# Shaping a minibinder for a BadM/Rrf2 family regulator

The target is a bacterial BadM/Rrf2 family transcriptional regulator: MFSKTCEYGIRAMIFISQKSSEGVKVGVKEVSKGIDSPEHFIAKILQDLGRKNLVMSFKGPNGGFFIEKDSTVTLADIVKAIDGDKLFNNCGLGLGYCSEERPCPIHHDFKKIRNDISLMLHSSKLSEFSELLKENLTYLKLF

The starting design is a 69-residue minibinder: GMTFREMAEAVAERARRKGLTGDEFIMMALHAFDEYIEENPGEYDDDEKDEMFDEYFPIVEELAEEIDA

Predicted complex (target, then binder):
Amino acid sequence: MFSKTCEYGIRAMIFISQKSSEGVKVGVKEVSKGIDSPEHFIAKILQDLGRKNLVMSFKGPNGGFFIEKDSTVTLADIVKAIDGDKLFNNCGLGLGYCSEERPCPIHHDFKKIRNDISLMLHSSKLSEFSELLKENLTYLKLF
Amino acid sequence: GMTFREMAEAVAERARRKGLTGDEFIMMALHAFDEYIEENPGEYDDDEKDEMFDEYFPIVEELAEEIDA
């Protein structure tokens, strides 16, 4: 469903959002350790997300990545920035763009599921995940 | 010395021998890049590392698709 780049991008943004809710900016090494990601991989992902204004950063010794408290960034914003519109528009069988005029055999059932996924992603603001992470009810790495 | 394609292909060969998926190969290849940088401390500034990663990662993605094919 999500590319490897998108998986780690989502995990990084949630981690940074949780740290920002605590008033903490985090550097690449901290994010890398916090989500168990290869360091230069996550550095590149954060650079790209910063260029798209989805994450903010300060340079210097008290700097790091952060997300503003009133941010409206959603999971859909992150997915579109990294993987584009493929998840939202593509046929489940790889037959290209979904078409009501020339549906694949699973078109109508797949469209319902894809629409539910789209709704979840568009309605999920990053700030909503901080409480669950603080209480260790969810996680961003295997161990 | 070894090119980034040669490094990625060496990792891909190991991944194929182990029967790994393209995703498992990607993670191996990304760790190999980090190890290469760590084994050459002070040789590259941040801009050089970014350019090196930009050359390397598309090759990794190409090979991952071939592994999964």

The site comprises the target's helical residues K4, T5, Y8, E39, H40, F41, K44 and Q47, and its loop residues D36, S37 and P38. The binder meets it with its second and third helices. All structures and binding effects here are computed, not observed.

Each variant is made from, and compared with, the parent, meaning the best design so far. Replacements always refer to binder positions.

## 1. Position 34

Does D to E at position 34 loosen the binder's hold on the target?

Prediction: Yes, the hold is greatly reduced, so the parent stays.

The binder's D34, in helix 2, hydrogen-bonds to the target's H40 and to the backbone of E39 and H40. Glutamate keeps these bonds, but the pose shifts and the binder's H31 leaves the target's P38. The longer side chain probably reaches the same partners only by displacing the binder.

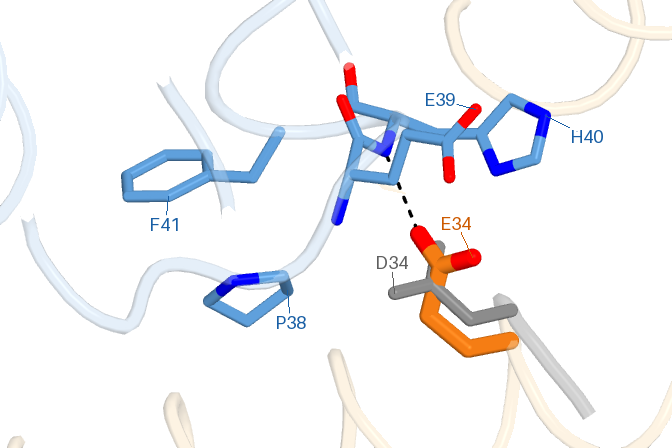
D to E at position 34 beside target P38, E39, H40 and F41, with the old side chain gray, the new one orange and target residues blue. Dashes in these pictures mark polar contacts in a single prediction; a bond that most other predictions lack is treated as absent in the text.

## 2. Position 23

Does D to A at position 23 favour or disfavour binding?

Prediction: It disfavours binding and is dropped.

The binder's D23, in helix 2, rests against the target's K4, which alanine hardly reaches. Losing both reach and negative charge beside a lysine may explain the cost, despite a new contact between binder K49 and target H40.

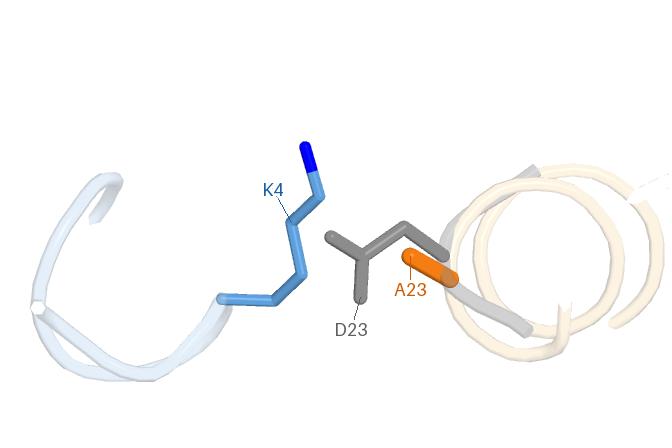
D to A at position 23 with target K4.

## 3. Position 49

Does binding get worse or better with K to I at position 49?

Prediction: Better, most likely, and this variant becomes the parent.

In helix 3, the binder's lysine only grazes the target's H40, whereas isoleucine sits against it. A branched hydrocarbon plausibly covers the ring better than a flexible, charged chain. The binder's D34 also trades its hydrogen bond to the H40 side chain for close packing, while keeping its backbone bonds.

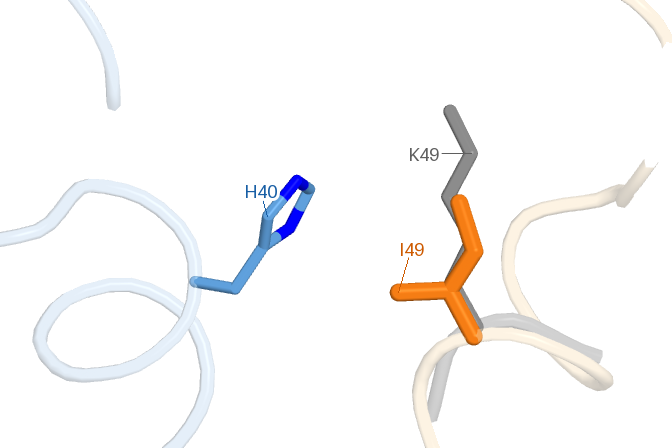
K to I at position 49 with target H40.

## 4. Positions 23, 37 and 49

Do D to E at position 23, I to T at position 37 and I to Y at position 49 cost any binding?

Prediction: Yes, a great deal is lost, and none is kept.

The pose shifts. Binder E23 leaves target K4 for G27 and K29, landing near the like-charged E30. Binder positions 37 and 49 both abandon target H40, with Y49 meeting target R51 instead. Binder M27 and L30 lose contacts too. No single replacement can be blamed.

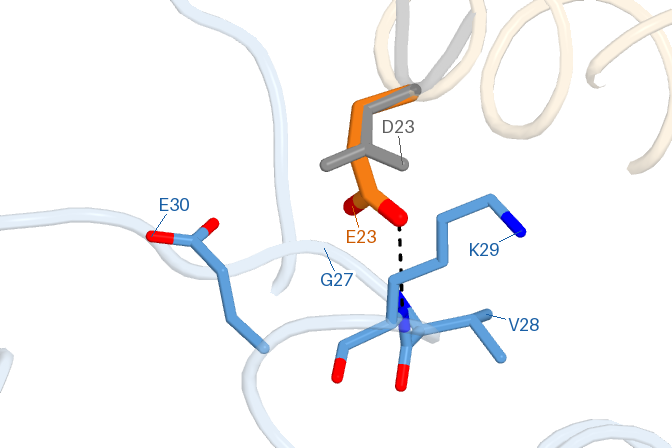
D to E at position 23 near target G27, V28, K29 and E30, with the old binder laid onto the new pose.

## 5. Positions 23, 33 and 34

With D to W at position 23, F to V at position 33 and D to E at position 34, does the variant bind less well than the parent?

Prediction: Yes, far less well, so the parent stands.

In the parent, these positions touch the target's K4, H40 and P38 to H40, respectively. The variant has no reliable placement, so its contacts cannot be read. Glutamate at 34 was costly alone and may contribute here.

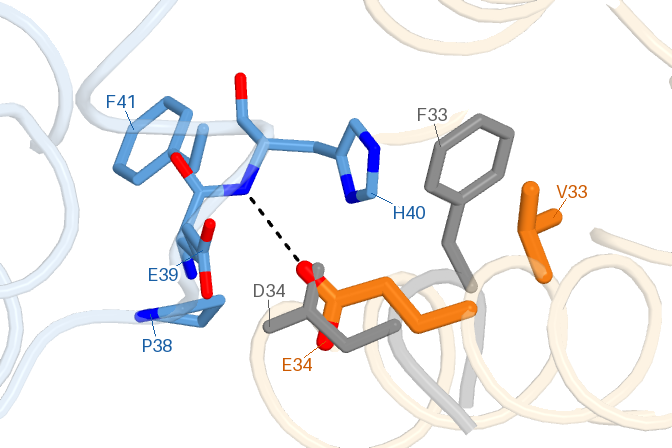
D to E at position 34 and F to V at position 33, with target P38, E39, H40 and F41.

## 6. Positions 30, 49 and 50

Do L to F at position 30, I to Q at position 49 and D to E at position 50 weaken the hold?

Prediction: No, the hold is about the same, and the parent stays.

Like leucine, binder F30 lies against target P38 and F41. Binder Q49 hydrogen-bonds to target H40 in place of nonpolar packing. Binder E50 gives up a salt bridge with target K44 for one with R51 and a hydrogen bond to Q47. Gains and losses may cancel.

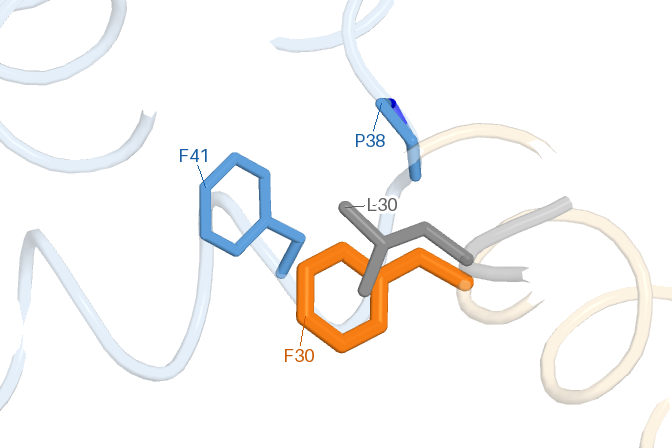
L to F at position 30 with target P38 and F41.

## 7. Position 37

Is I to S at position 37 favourable or unfavourable for binding?

Prediction: It is unfavourable and is set aside.

The binder's I37, in helix 2, presses against the target's H40. Serine offers a hydrogen bond instead, which apparently cannot make up for the lost nonpolar surface.

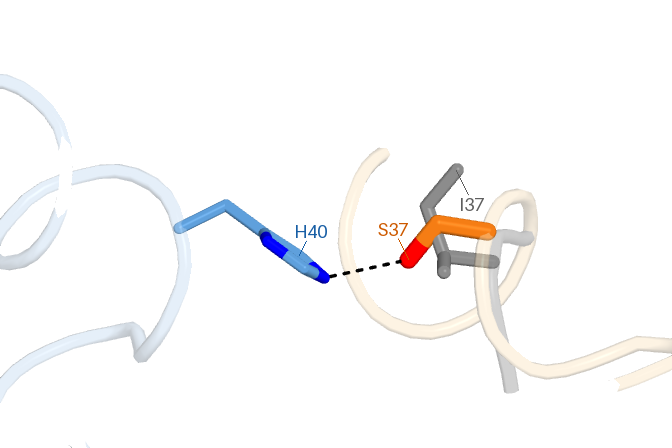
I to S at position 37 with target H40.

## 8. Position 14

Is binding worse or better with R to K at position 14?

Prediction: Most likely neither, so the parent keeps its arginine.

Neither side chain at this helix 1 position holds contact with the target. Binder E38 no longer lies near the like-charged target E39, but that brings no evident benefit.

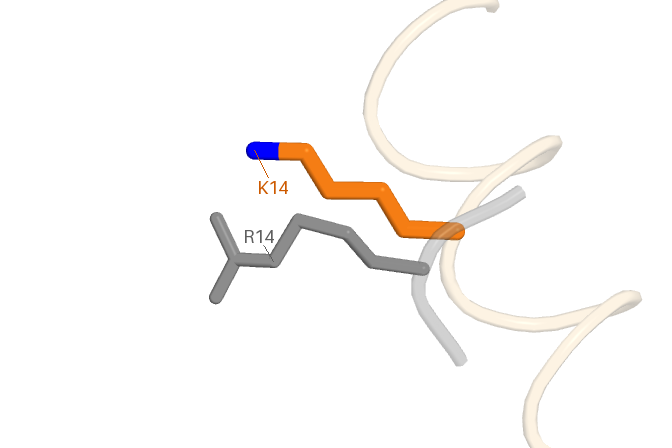
R to K at position 14, with no target residue close enough to draw.

## 9. Position 31

Does H to Y at position 31 cost anything in binding?

Prediction: No, binding holds about level, and the parent is unchanged.

The binder's histidine, in helix 2, touches the target's P38. The larger tyrosine also reaches target S37, but this extra contact seems to add little.

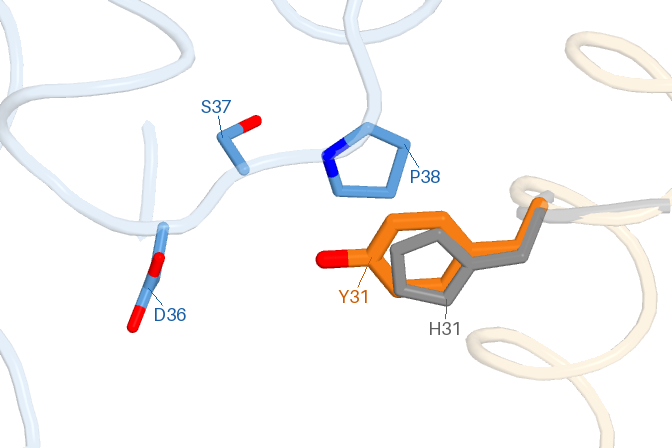
H to Y at position 31 with target D36, S37 and P38.

## 10. Positions 34, 50 and 53

With D to Q at position 34, D to Q at position 50 and F to I at position 53, does the variant bind less well?

Prediction: Yes, much less well, and it is discarded.

No dependable pose emerges. The replacements remove the aspartate bonded to the target's backbone, a charge paired with target K44, and a ring touching target H40, F41 and K44. Any of these could matter.

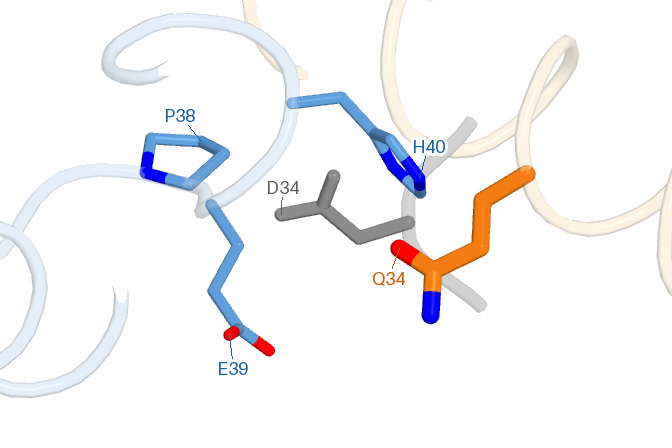
D to Q at position 34 with target P38, E39 and H40.

## 11. Positions 23, 37 and 54

Do D to Y at position 23, I to P at position 37 and D to N at position 54 reduce the hold?

Prediction: Yes, sharply, so the parent remains.

The parent's contacts here are with target K4, H40 and K44, while the variant's placement is uncertain. Proline may distort helix 2, and asparagine cannot form aspartate's salt bridge with K44, but their effects are not separated.

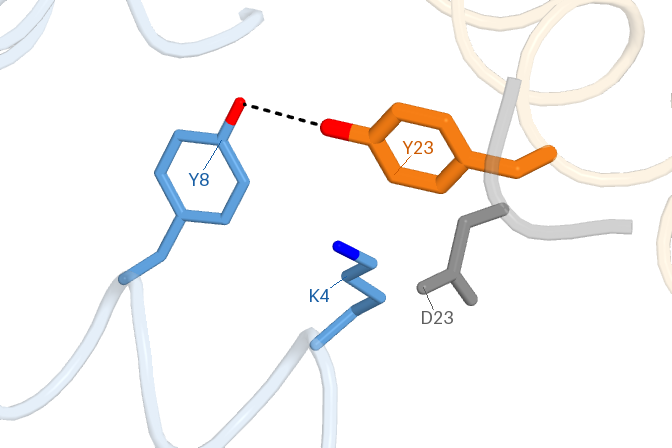
D to Y at position 23 with target K4 and Y8.

## 12. Positions 4, 26 and 31

Do F to L at position 4, I to L at position 26 and H to Y at position 31 favour or disfavour binding?

Prediction: They favour binding, and all three pass into the new parent.

Binder L26, in helix 2, leans on target K4, where isoleucine made no lasting contact. Binder Y31 adds contact with target S37 and a hydrogen bond to the backbone of D36. Binder position 4, in helix 1, stays off the interface. Tyrosine alone changed little and lacked that bond, so the gain probably needs at least one of the other replacements.

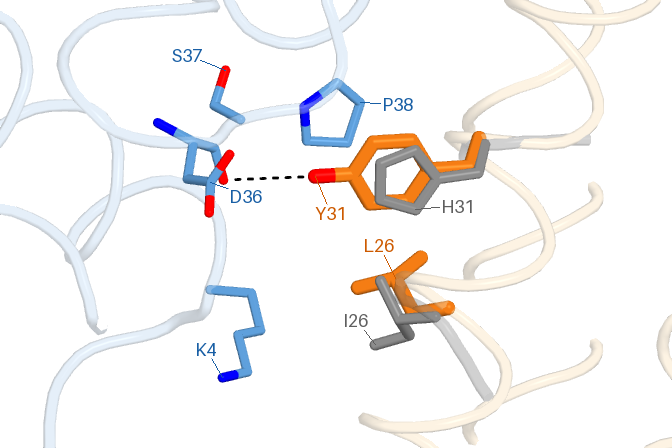
H to Y at position 31 and I to L at position 26, with target K4, D36, S37 and P38.

## 13. Position 62

Does binding get worse or better with E to K at position 62?

Prediction: Most likely neither, and the replacement is not kept.

This helix 3 position engages the target with neither side chain, which probably explains why reversing its charge matters little.

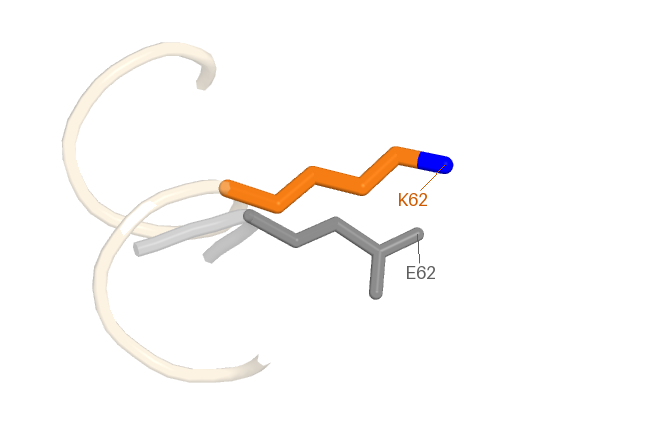
E to K at position 62, with no target residue near enough to show.

## 14. Positions 30, 53 and 57

Is any binding lost with L to F at position 30, F to N at position 53 and F to D at position 57?

Prediction: Yes, the loss is large, and the parent stands.

All three parent residues touch the target's F41, and the variant finds no trustworthy pose. Binder F30 was tolerated in variant 6, so suspicion falls on exchanging two helix 3 rings for small polar groups, though this is untested separately.

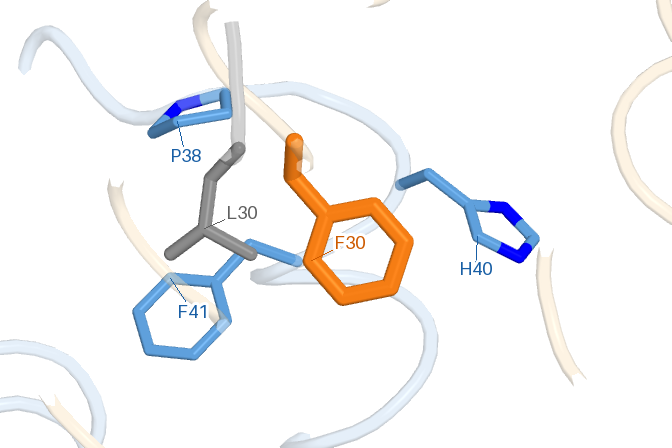
L to F at position 30 with target P38, H40 and F41.

## 15. Position 44

Does the variant with Y to F at position 44 bind less well than the parent?

Prediction: No, about as well, and tyrosine stays.

This binder loop residue has no persistent target contact either way, so its hydroxyl appears unimportant to the interface.

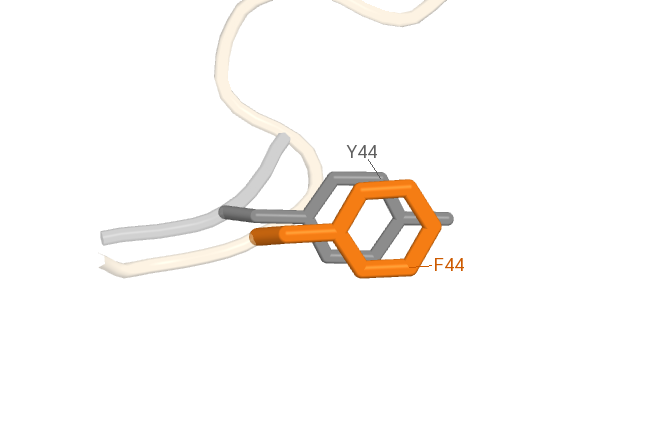
Y to F at position 44, with no target residue within drawing range.

## 16. Position 38

Does E to K at position 38 loosen the hold?

Prediction: No, the hold is essentially unaffected, and the parent is retained.

A positive charge in helix 2 might seem to suit the target's E39, but neither the binder's glutamate nor its lysine replacement makes steady contact with the target.

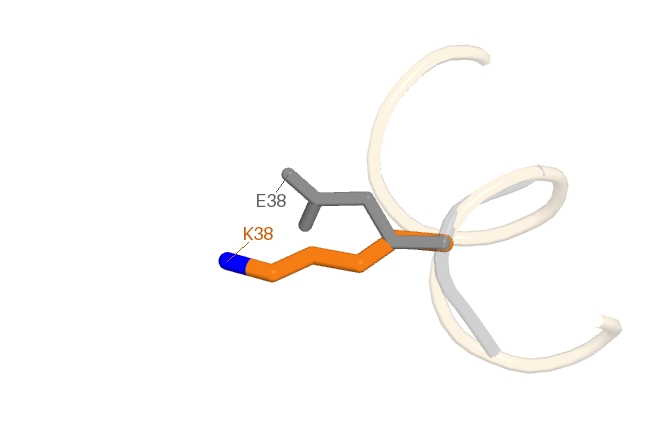
E to K at position 38, with no target residue close enough to appear.

## What this target asks of a binder

The best design is variant 12: GMTLREMAEAVAERARRKGLTGDEFLMMALYAFDEYIEENPGEYDDDEIDEMFDEYFPIVEELAEEIDA

It carries K to I at position 49, F to L at position 4, I to L at position 26 and H to Y at position 31. It is predicted to bind far better than the starting design, with a confidently modelled interface.

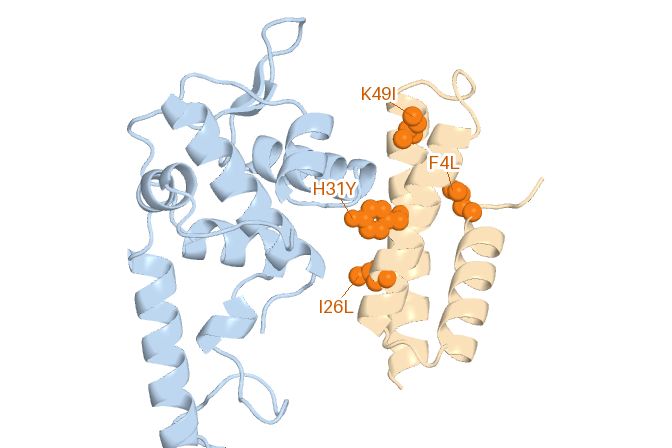
The final complex, with the target pale blue, the binder pale orange and side chains that differ from the start as orange spheres.

The predictions favour a short aspartate at binder position 34, bonded to the backbone of target E39 and H40. They also favour nonpolar cover for the target's rings: binder F33, I37, I49 and F53 around H40, and binder L30, F53 and F57 against F41.

At the edges, the favoured design sets binder D23, L26 and M27 against target K4, and binder Y31 along target D36 to P38. Binder D50 and D54 pair with target K44. Several of these positions were never varied alone, so their individual importance is uncertain.

The predictions argue against lengthening binder D34, trimming D23 to alanine, shrinking I37 to serine, or making combined changes that strip away the helix 3 rings. Single replacements away from the interface make little predicted difference.